# Fitting an antibody to neuferricin

How does an antibody hold a surface that is greasy in one place and polar right beside it? This site on the cytochrome b5 heme-binding domain of human neuferricin mixes aromatic rings, charges of both signs and loop backbone. Covering the rings is generally favorable, but every polar group taken out of water needs a new partner.

The target sequence: FRLFIPEELSRYRGGPGDPGLYLALLGRVYDVSSGRRHYEPGSHYSGFAGRDASRAFVTGDCSEAGLVDDVSDLSAAEMLTLHNWLSFYEKNYVCVGRVT

The starting antibody Fv: VH: QVQLVQSGAEVKKPGSSVKVSCKASGGTFSTYTISWVRQAPGQGLEYLGEVVPSRGTANYNKKFKGRVTITADKSTSTAYMELSSLRSEDTAVYYCARNNPRRRSSGTYFAYWGQGTMVTVSS VL: DVVMTQSPLSLPVTLGQPASISCRSSQSELPELDLLLTNWFQQRPGQSPRRLIYKGSNRDSGVPDRFSGSGSGTDFTLKISRVEAEDVGVYYCMQSLPGKYTFGQGTKLEIK

Folding the sequences together gives this model.
Amino acid sequence: FRLFIPEELSRYRGGPGDPGLYLALLGRVYDVSSGRRHYEPGSHYSGFAGRDASRAFVTGDCSEAGLVDDVSDLSAAEMLTLHNWLSFYEKNYVCVGRVT
Amino acid sequence: QVQLVQSGAEVKKPGSSVKVSCKASGGTFSTYTISWVRQAPGQGLEYLGEVVPSRGTANYNKKFKGRVTITADKSTSTAYMELSSLRSEDTAVYYCARNNPRRRSSGTYFAYWGQGTMVTVSS
Amino acid sequence: DVVMTQSPLSLPVTLGQPASISCRSSQSELPELDLLLTNWFQQRPGQSPRRLIYKGSNRDSGVPDRFSGSGSGTDFTLKISRVEAEDVGVYYCMQSLPGKYTFGQGTKLEIK
Repeated sequence: FRLFIPEELSRYRGGPGDPGLYLALLGRVYDVSSGRRHYEPGSHYSGFAGRDASRAFVTGDCSEAGLVDDVSDLSAAEMLTLHNWLSFYEKNYVCVGRVT
Repeated sequence: QVQLVQSGAEVKKPGSSVKVSCKASGGTFSTYTISWVRQAPGQGLEYLGEVVPSRGTANYNKKFKGRVTITADKSTSTAYMELSSLRSEDTAVYYCARNNPRRRSSGTYFAYWGQGTMVTVSS
Repeated sequence: DVVMTQSPLSLPVTLGQPASISCRSSQSELPELDLLLTNWFQQRPGQSPRRLIYKGSNRDSGVPDRFSGSGSGTDFTLKISRVEAEDVGVYYCMQSLPGKYTFGQGTKLEIK
């Protein structure tokens, strides 16, 4: 169980020479290597790798400005949706740490 | 109202460069993303890249890496797209479009489009 | 790379009849997220594109209620319940995946 700063997490994009393939949701870091076909470079969700883009999972804004973890202005219903996404990752992937 | 007004049509020779401007009005320029999309005659839409004016950071379609530079000037609320080493297949209408990262109610992607800038590359 | 495939590419329709355009993603593991990222655009002849549908099913401001969007799995659909003359143009789906924005090839809607 590790603590990651955002810069360190950004190295885990599953590319050549990368230390792994991770993403974070609500500050929890998941090893998504068992779903590599979905998260590896060039794949459908590769842009979520190496970051905490919690906000985008409810806003649908996947620009660089939207791929952020700021959830401070989300409604209660939006936060419930995020917790449902968190439950999905908790069931399907191993939590390996948190973002600080 | 958000408006995006682009610079005028250009005729260029192969091997040269073109720089298209996109002036934004309405809303806060520094908080949204300006994207660039092109359309060759009779063809579909193709994404080039984008810039976040508040951060000056840009993201590019890999197809155009090394040839496209996208920038923003907050003082004039203007984004720029420069395409270098022009080829005849770069002949297209170039659009800027704005993401609105505002609340969830209006969506984000390409809600507002510029009028387009025709760039013709001919020998 | 991810591809969005539209069907049909050419759609001749009689005035007043319904029209349906589908768009498919090459794969989807999170269908609710893919729908959230799906948008539809209309380009009338000689005009800039205009957004019709965002977040899969939400009409943009000023878009008539005869336009609707939906999705199931990797299949995303734009429907026009009763085609009018002003609906002539090319329709594009787009998914706004992080770091890549993928447009379909377009569907040209024409009046028979």

Heavy- and light-chain residues carry the prefixes H: and L:, target residues have no prefix, and numbering is sequential along each chain. All structures and outcomes are computed, and none has been confirmed by experiment. Each variant is built on and compared with the incumbent, the best design so far.

## 1. L:p.Glu29Leu and L:p.Leu36Lys

Both substitutions fall in the light chain's first binding loop, CDR-L1. L:Glu29 hydrogen-bonds to His38 and, through its backbone, to Tyr45, while L:Leu36 rests against Val58.

The pair is predicted to weaken binding sharply and is discarded. No reliable pose emerges. Losing a polar partner for His38 or putting a charge beside nonpolar Val58 could each be responsible.

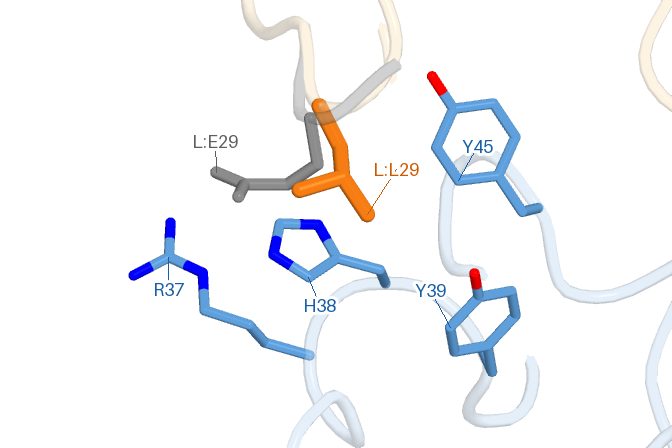
L:p.Glu29Leu near Arg37, His38 and Tyr45, with the old side chain gray, the new one orange and target residues blue. Throughout, dashed lines are the polar contacts of just the one model drawn; only those that persist from model to model count as bonds in the text.

## 2. H:p.Pro53Ser and L:p.Pro98Phe

H:Pro53, in CDR-H2, has no lasting contact with the target. L:Pro98, in CDR-L3, touches Gly47, Cys62 and Leu67.

The combination is predicted to be harmless, but without a gain the incumbent stays. H:Ser53 remains unengaged, while L:Phe98 keeps proline's contacts and adds Tyr45 and Phe48. Elsewhere, H:Arg104 loses its salt bridge to Glu78, which may offset the aromatic packing.

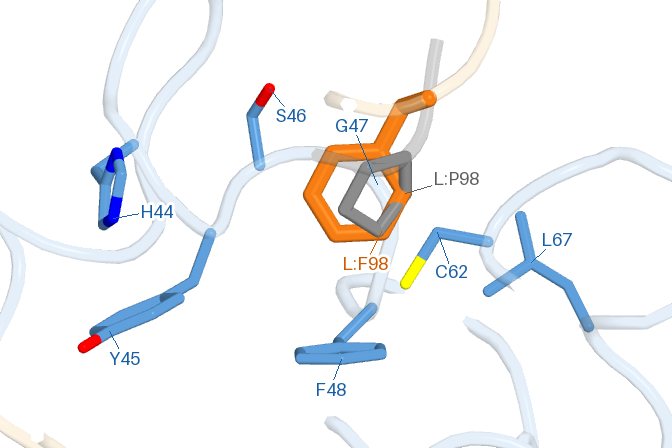
L:p.Pro98Phe among Tyr45, Gly47, Phe48, Cys62 and Leu67.

## 3. H:p.Thr108Tyr

A large aromatic replaces H:Thr108, which lies against Asp61 from CDR-H3.

This is predicted to be harmful, though with some doubt, and is not kept. The tyrosine still touches Asp61 and adds a hydrogen bond to Ser63, while H:Arg104 stops packing against Glu78. These contacts do not clearly explain the result.

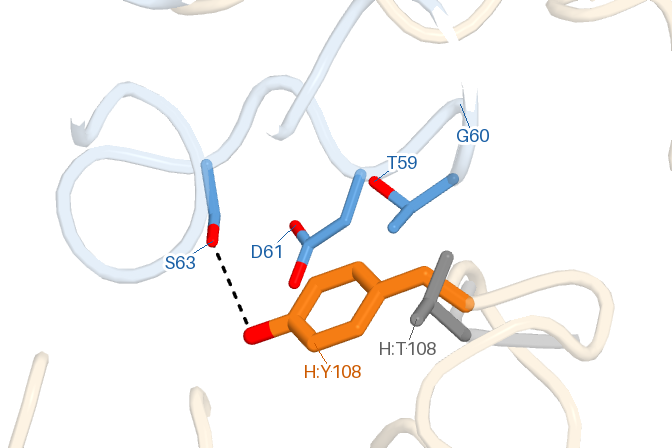
H:p.Thr108Tyr beside Asp61 and Ser63.

## 4. L:p.Ser28Leu

Leucine takes the place of L:Ser28, a small CDR-L1 residue that only grazes Tyr45.

The substitution is predicted to weaken binding, so serine stays. The modelled complex is too uncertain to read, but a bulky group here may disturb the loop that presents its neighbors to Tyr45.

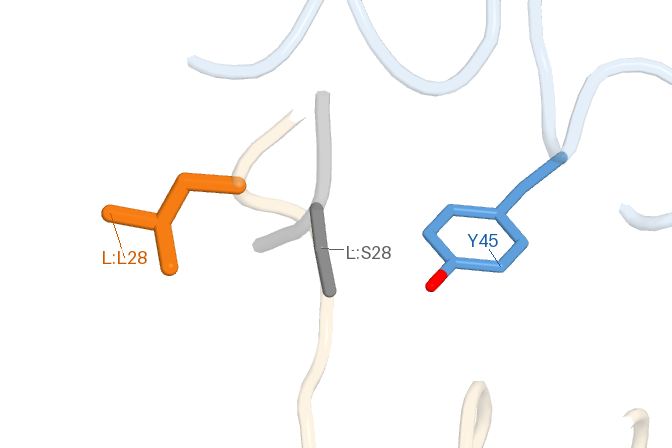
L:p.Ser28Leu next to Tyr45.

## 5. H:p.Thr108Gly and L:p.Pro98Phe

This variant removes the H:Thr108 side chain from Asp61 and again replaces the proline that meets Gly47, Cys62 and Leu67.

Predicted binding is essentially unchanged, and neither substitution is retained. L:Phe98 reaches Tyr45 and Phe48 and forms a backbone-to-backbone hydrogen bond with Cys62, while H:Gly108 lets go of the target. Gain and loss may cancel, or both may be small.

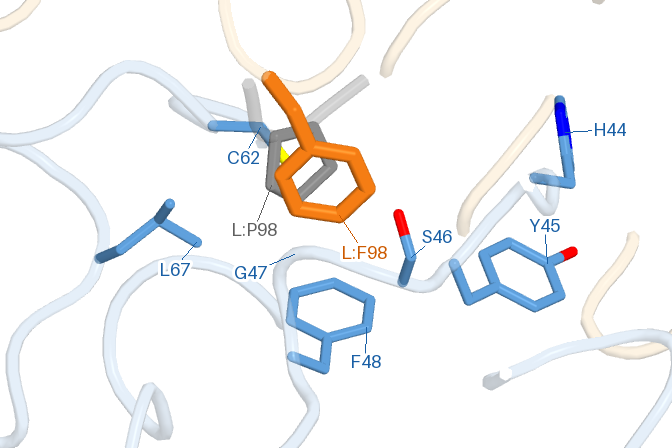
L:p.Pro98Phe with Tyr45, Phe48 and Cys62.

## 6. L:p.Glu32Gly and L:p.Pro98Phe

The same proline replacement now comes with a glycine for L:Glu32, which leans on Trp85 from CDR-L1.

The pair is predicted to be harmless but no help, leaving the incumbent in place. L:Gly32 hardly reaches Trp85, L:Phe98 again meets the aromatic rings, and H:Arg104 loses its Glu78 salt bridge. Phenylalanine is untested alone, but its extra contacts yield no net gain in any of these pairings.

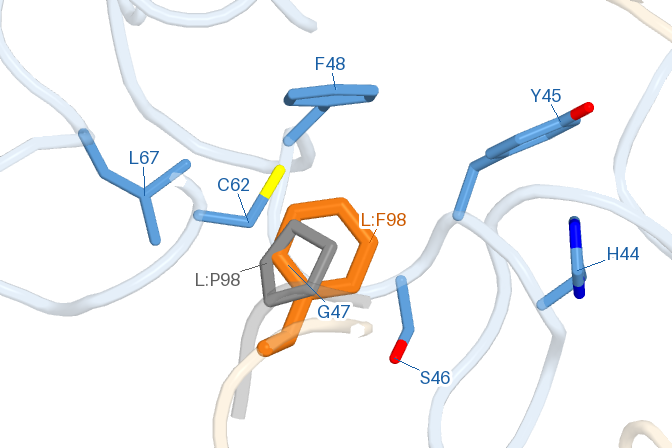
L:p.Pro98Phe near Tyr45, Phe48 and Leu67.

## 7. H:p.Arg104Asn

H:Arg104, in CDR-H3, forms salt bridges with Asp73 and Glu78, hydrogen-bonds to the Asp73 backbone and touches Thr59 and Leu74. It also sits near the like charge of Arg55.

Asparagine is predicted to be harmful and is rejected. There is no dependable pose, but a short, neutral side chain cannot make those salt bridges, which probably outweigh any repulsion from Arg55.

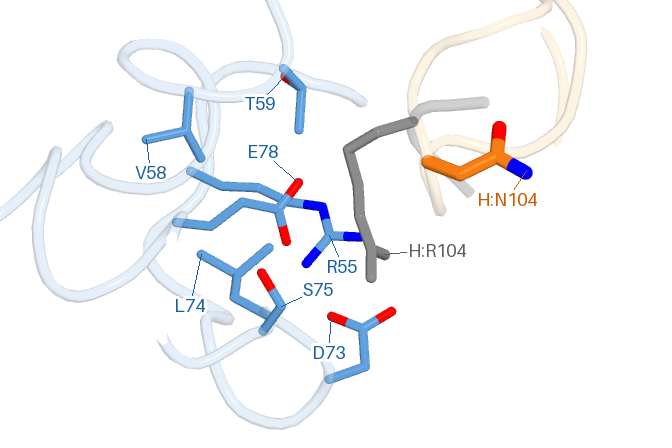
H:p.Arg104Asn with Arg55, Asp73, Leu74 and Glu78.

## 8. L:p.Glu29Val and L:p.Leu97Trp

Valine replaces the glutamate that hydrogen-bonds to His38, and tryptophan replaces the CDR-L3 leucine lying against His44.

Together they are predicted to weaken binding, and both are dropped. The antibody cannot be placed with confidence. The missing hydrogen bond and crowding at His44 are both plausible causes.

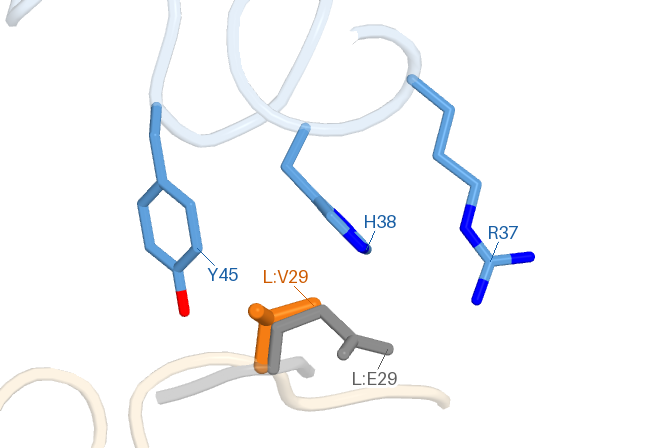
L:p.Glu29Val near Arg37, His38 and Tyr45.

## 9. H:p.Thr108Val and L:p.Ser96Pro

H:Thr108, against Asp61, trades its hydroxyl for a methyl group. L:Ser96, which brushes Gly60 and Cys62 from CDR-L3, becomes proline.

This pair is predicted to be helpful, and the variant becomes the incumbent. H:Val108 still touches Asp61, and L:Pro96 has no persistent contact. L:Gln27 gains a hydrogen bond to the His44 backbone as L:Lys100 loses one to Gly42. Proline may stiffen its loop, or valine may be easier to bury, but their effects cannot be separated.

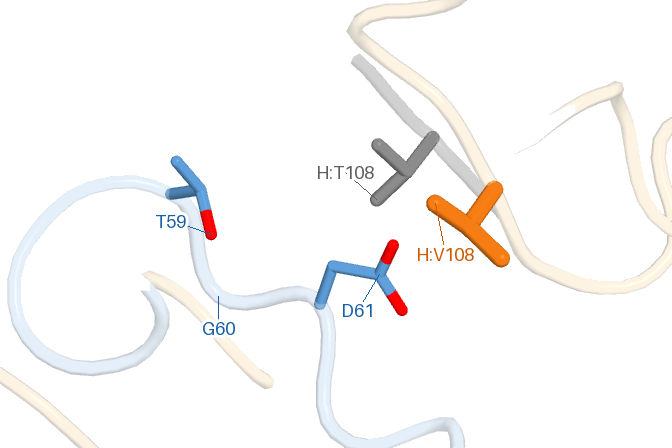
H:p.Thr108Val beside Thr59, Gly60 and Asp61.

## 10. H:p.Phe29Ser and H:p.Arg102Glu

Neither H:Phe29 in CDR-H1 nor H:Arg102 in CDR-H3 consistently touches the target.

Replacing both is predicted to be harmful, so the incumbent stands. The new residues are also unengaged, yet CDR-L1 loses some packing against Tyr45 and Trp85. The cause may be indirect: phenylalanine could support the heavy-chain loops, or the charge reversal could suit the target's acidic residues poorly.

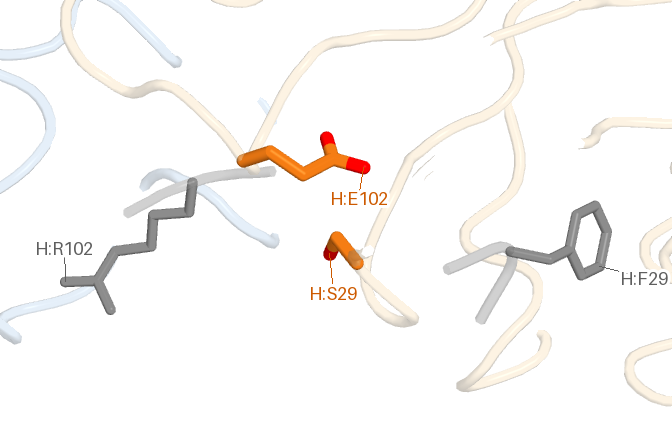
H:p.Arg102Glu and H:p.Phe29Ser, with the old binder laid onto the new pose and no target residue near enough to draw.

## 11. H:p.Arg102Gln

Here the unengaged H:Arg102 changes alone, to neutral glutamine.

The predicted effect is neutral, and arginine stays. H:Gln102 hydrogen-bonds with Asp61 and Ala65 and touches Gly66, while hydrogen bonds elsewhere to Ser63, His44 and Tyr45 disappear. A positive charge therefore seems dispensable at this position.

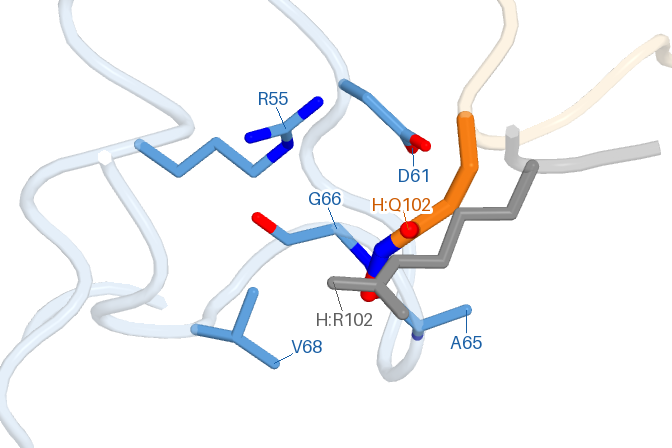
H:p.Arg102Gln with Asp61, Ala65 and Gly66.

## 12. L:p.Leu33Met

L:Leu33, in CDR-L1, nestles among Tyr45, Phe48, Phe57 and Trp85. Methionine is similarly nonpolar but unbranched.

The swap is predicted to weaken binding and is set aside. L:Met33 keeps the other rings but loses Tyr45, and L:Glu29 no longer hydrogen-bonds to His38. This aromatic pocket appears to select for shape as well as greasiness.

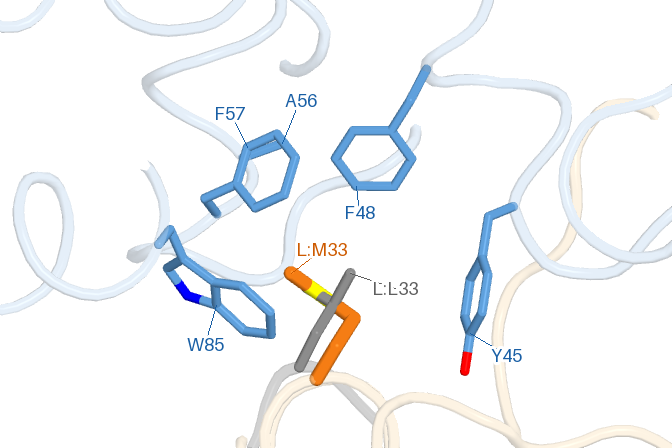
L:p.Leu33Met among Tyr45, Phe48, Phe57 and Trp85.

## 13. L:p.Pro98Thr

In the incumbent, L:Pro98 rests only against Gly47. It now becomes a small, polar threonine.

This substitution is predicted to strengthen binding and is carried forward. L:Thr98 touches the same glycine, and L:Glu32 eases off Trp85, so the contacts offer no explanation. Releasing proline's backbone constraint may let CDR-L3 settle more comfortably.

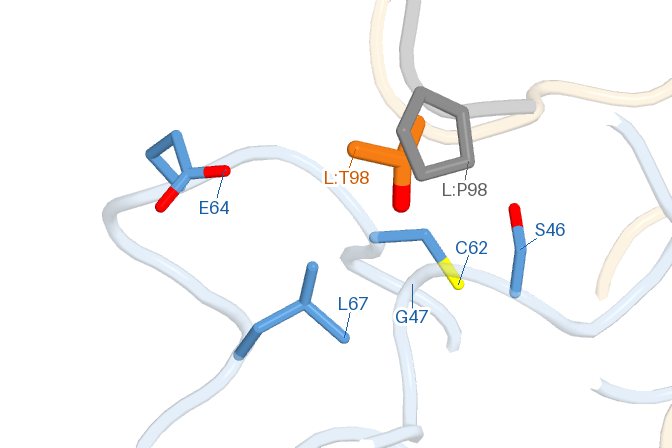
L:p.Pro98Thr near Gly47, Cys62 and Leu67.

## 14. L:p.Glu29Leu and L:p.Glu32Trp

Two CDR-L1 acids become hydrophobic. L:Glu29 now has a salt bridge to Arg37 alongside its bonds to His38 and Tyr45, whereas L:Glu32 merely skims Trp85.

The pair is predicted to be very harmful and is rejected, with no trustworthy pose to inspect. Every variant lacking L:Glu29 has fared poorly, suggesting that its polar contacts matter, although each also carries a second substitution.

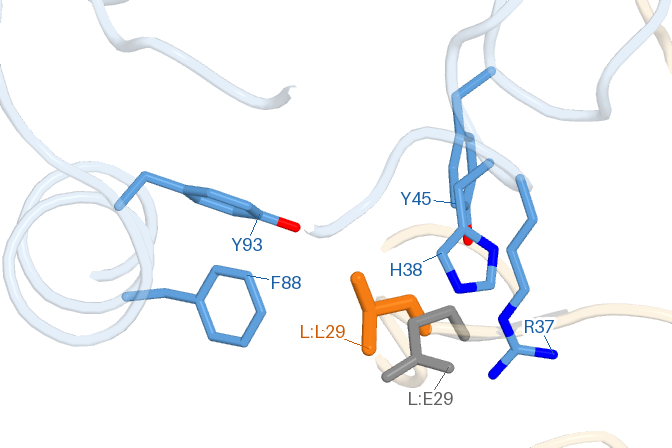
L:p.Glu29Leu with Arg37, His38, Tyr45 and Phe88.

## 15. L:p.Asp34Val and L:p.Leu37Ser

Further along CDR-L1, L:Asp34 hydrogen-bonds to His44 and Tyr45, and L:Leu37 lies against Gly60.

These substitutions are predicted to weaken binding greatly, and the incumbent holds. The pose is unresolved. Valine cannot make aspartate's side-chain hydrogen bonds and serine covers less surface than leucine, so either could contribute.

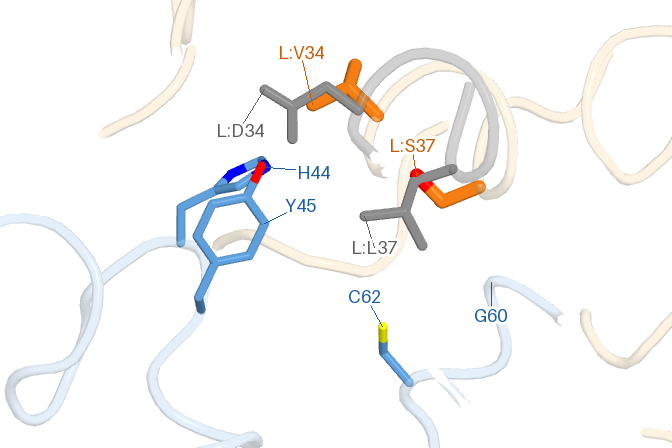
L:p.Asp34Val and L:p.Leu37Ser with His44, Tyr45, Gly60 and Cys62.

## 16. L:p.Leu37Tyr

L:Leu37, the neighbor of Gly60, changes alone to tyrosine.

The substitution is predicted to strengthen binding by a wide margin, making a new incumbent. L:Tyr37 lies along Gly60, Asp61 and Cys62 and hydrogen-bonds to the backbone of Ala56, Asp61 and Cys62. Its ring likely covers the loop while its hydroxyl satisfies backbone groups, apparently outweighing the hydrogen bonds that H:Tyr109 loses to Gly60 and Ser63.

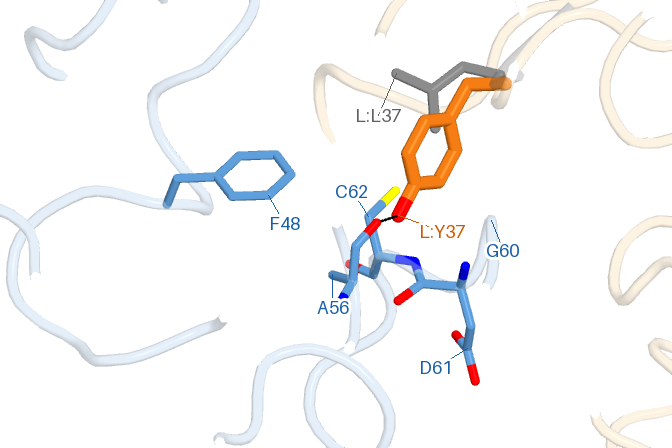
L:p.Leu37Tyr with Ala56, Gly60, Asp61 and Cys62.

## The resulting design

Variant 16 is the best overall and is predicted to bind far better than the start. It carries H:p.Thr108Val, L:p.Leu37Tyr, L:p.Ser96Pro and L:p.Pro98Thr.

Its sequence: VH: QVQLVQSGAEVKKPGSSVKVSCKASGGTFSTYTISWVRQAPGQGLEYLGEVVPSRGTANYNKKFKGRVTITADKSTSTAYMELSSLRSEDTAVYYCARNNPRRRSSGVYFAYWGQGTMVTVSS VL: DVVMTQSPLSLPVTLGQPASISCRSSQSELPELDLLYTNWFQQRPGQSPRRLIYKGSNRDSGVPDRFSGSGSGTDFTLKISRVEAEDVGVYYCMQPLTGKYTFGQGTKLEIK

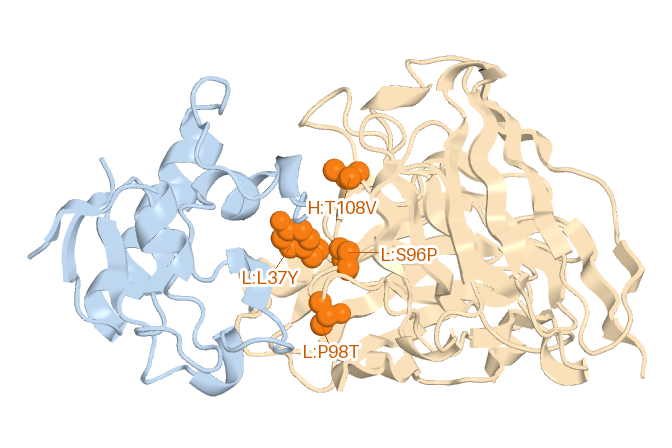
The final complex, with the target pale blue, the binder pale orange and side chains that differ from the start as orange spheres.

## What this target wants

The predictions favor an interface led by CDR-L1. L:Leu30 and L:Leu33 cover the aromatic patch around Tyr45 and Trp85, with leucine preferred over methionine at L:33. Beside them, L:Glu29 and L:Asp34 offer polar partners to His38, His44 and Tyr45, though the evidence for both comes from paired substitutions. The clearest gain is tyrosine at L:37, which both packs against the Gly60–Cys62 loop and hydrogen-bonds to its backbone.

On the heavy chain, the predictions favor a long, positive side chain at H:104 to reach Asp73 and Glu78. Valine at H:108 and proline at L:96 are favored as a pair, and threonine at L:98 on its own.

They argue against making L:Glu29 or L:Asp34 hydrophobic, and against adding bulk at L:28 and probably H:108. Extra contacts alone are a poor guide: phenylalanine at L:98 and glutamine at H:102 both touch more of the target, yet their variants show no predicted gain.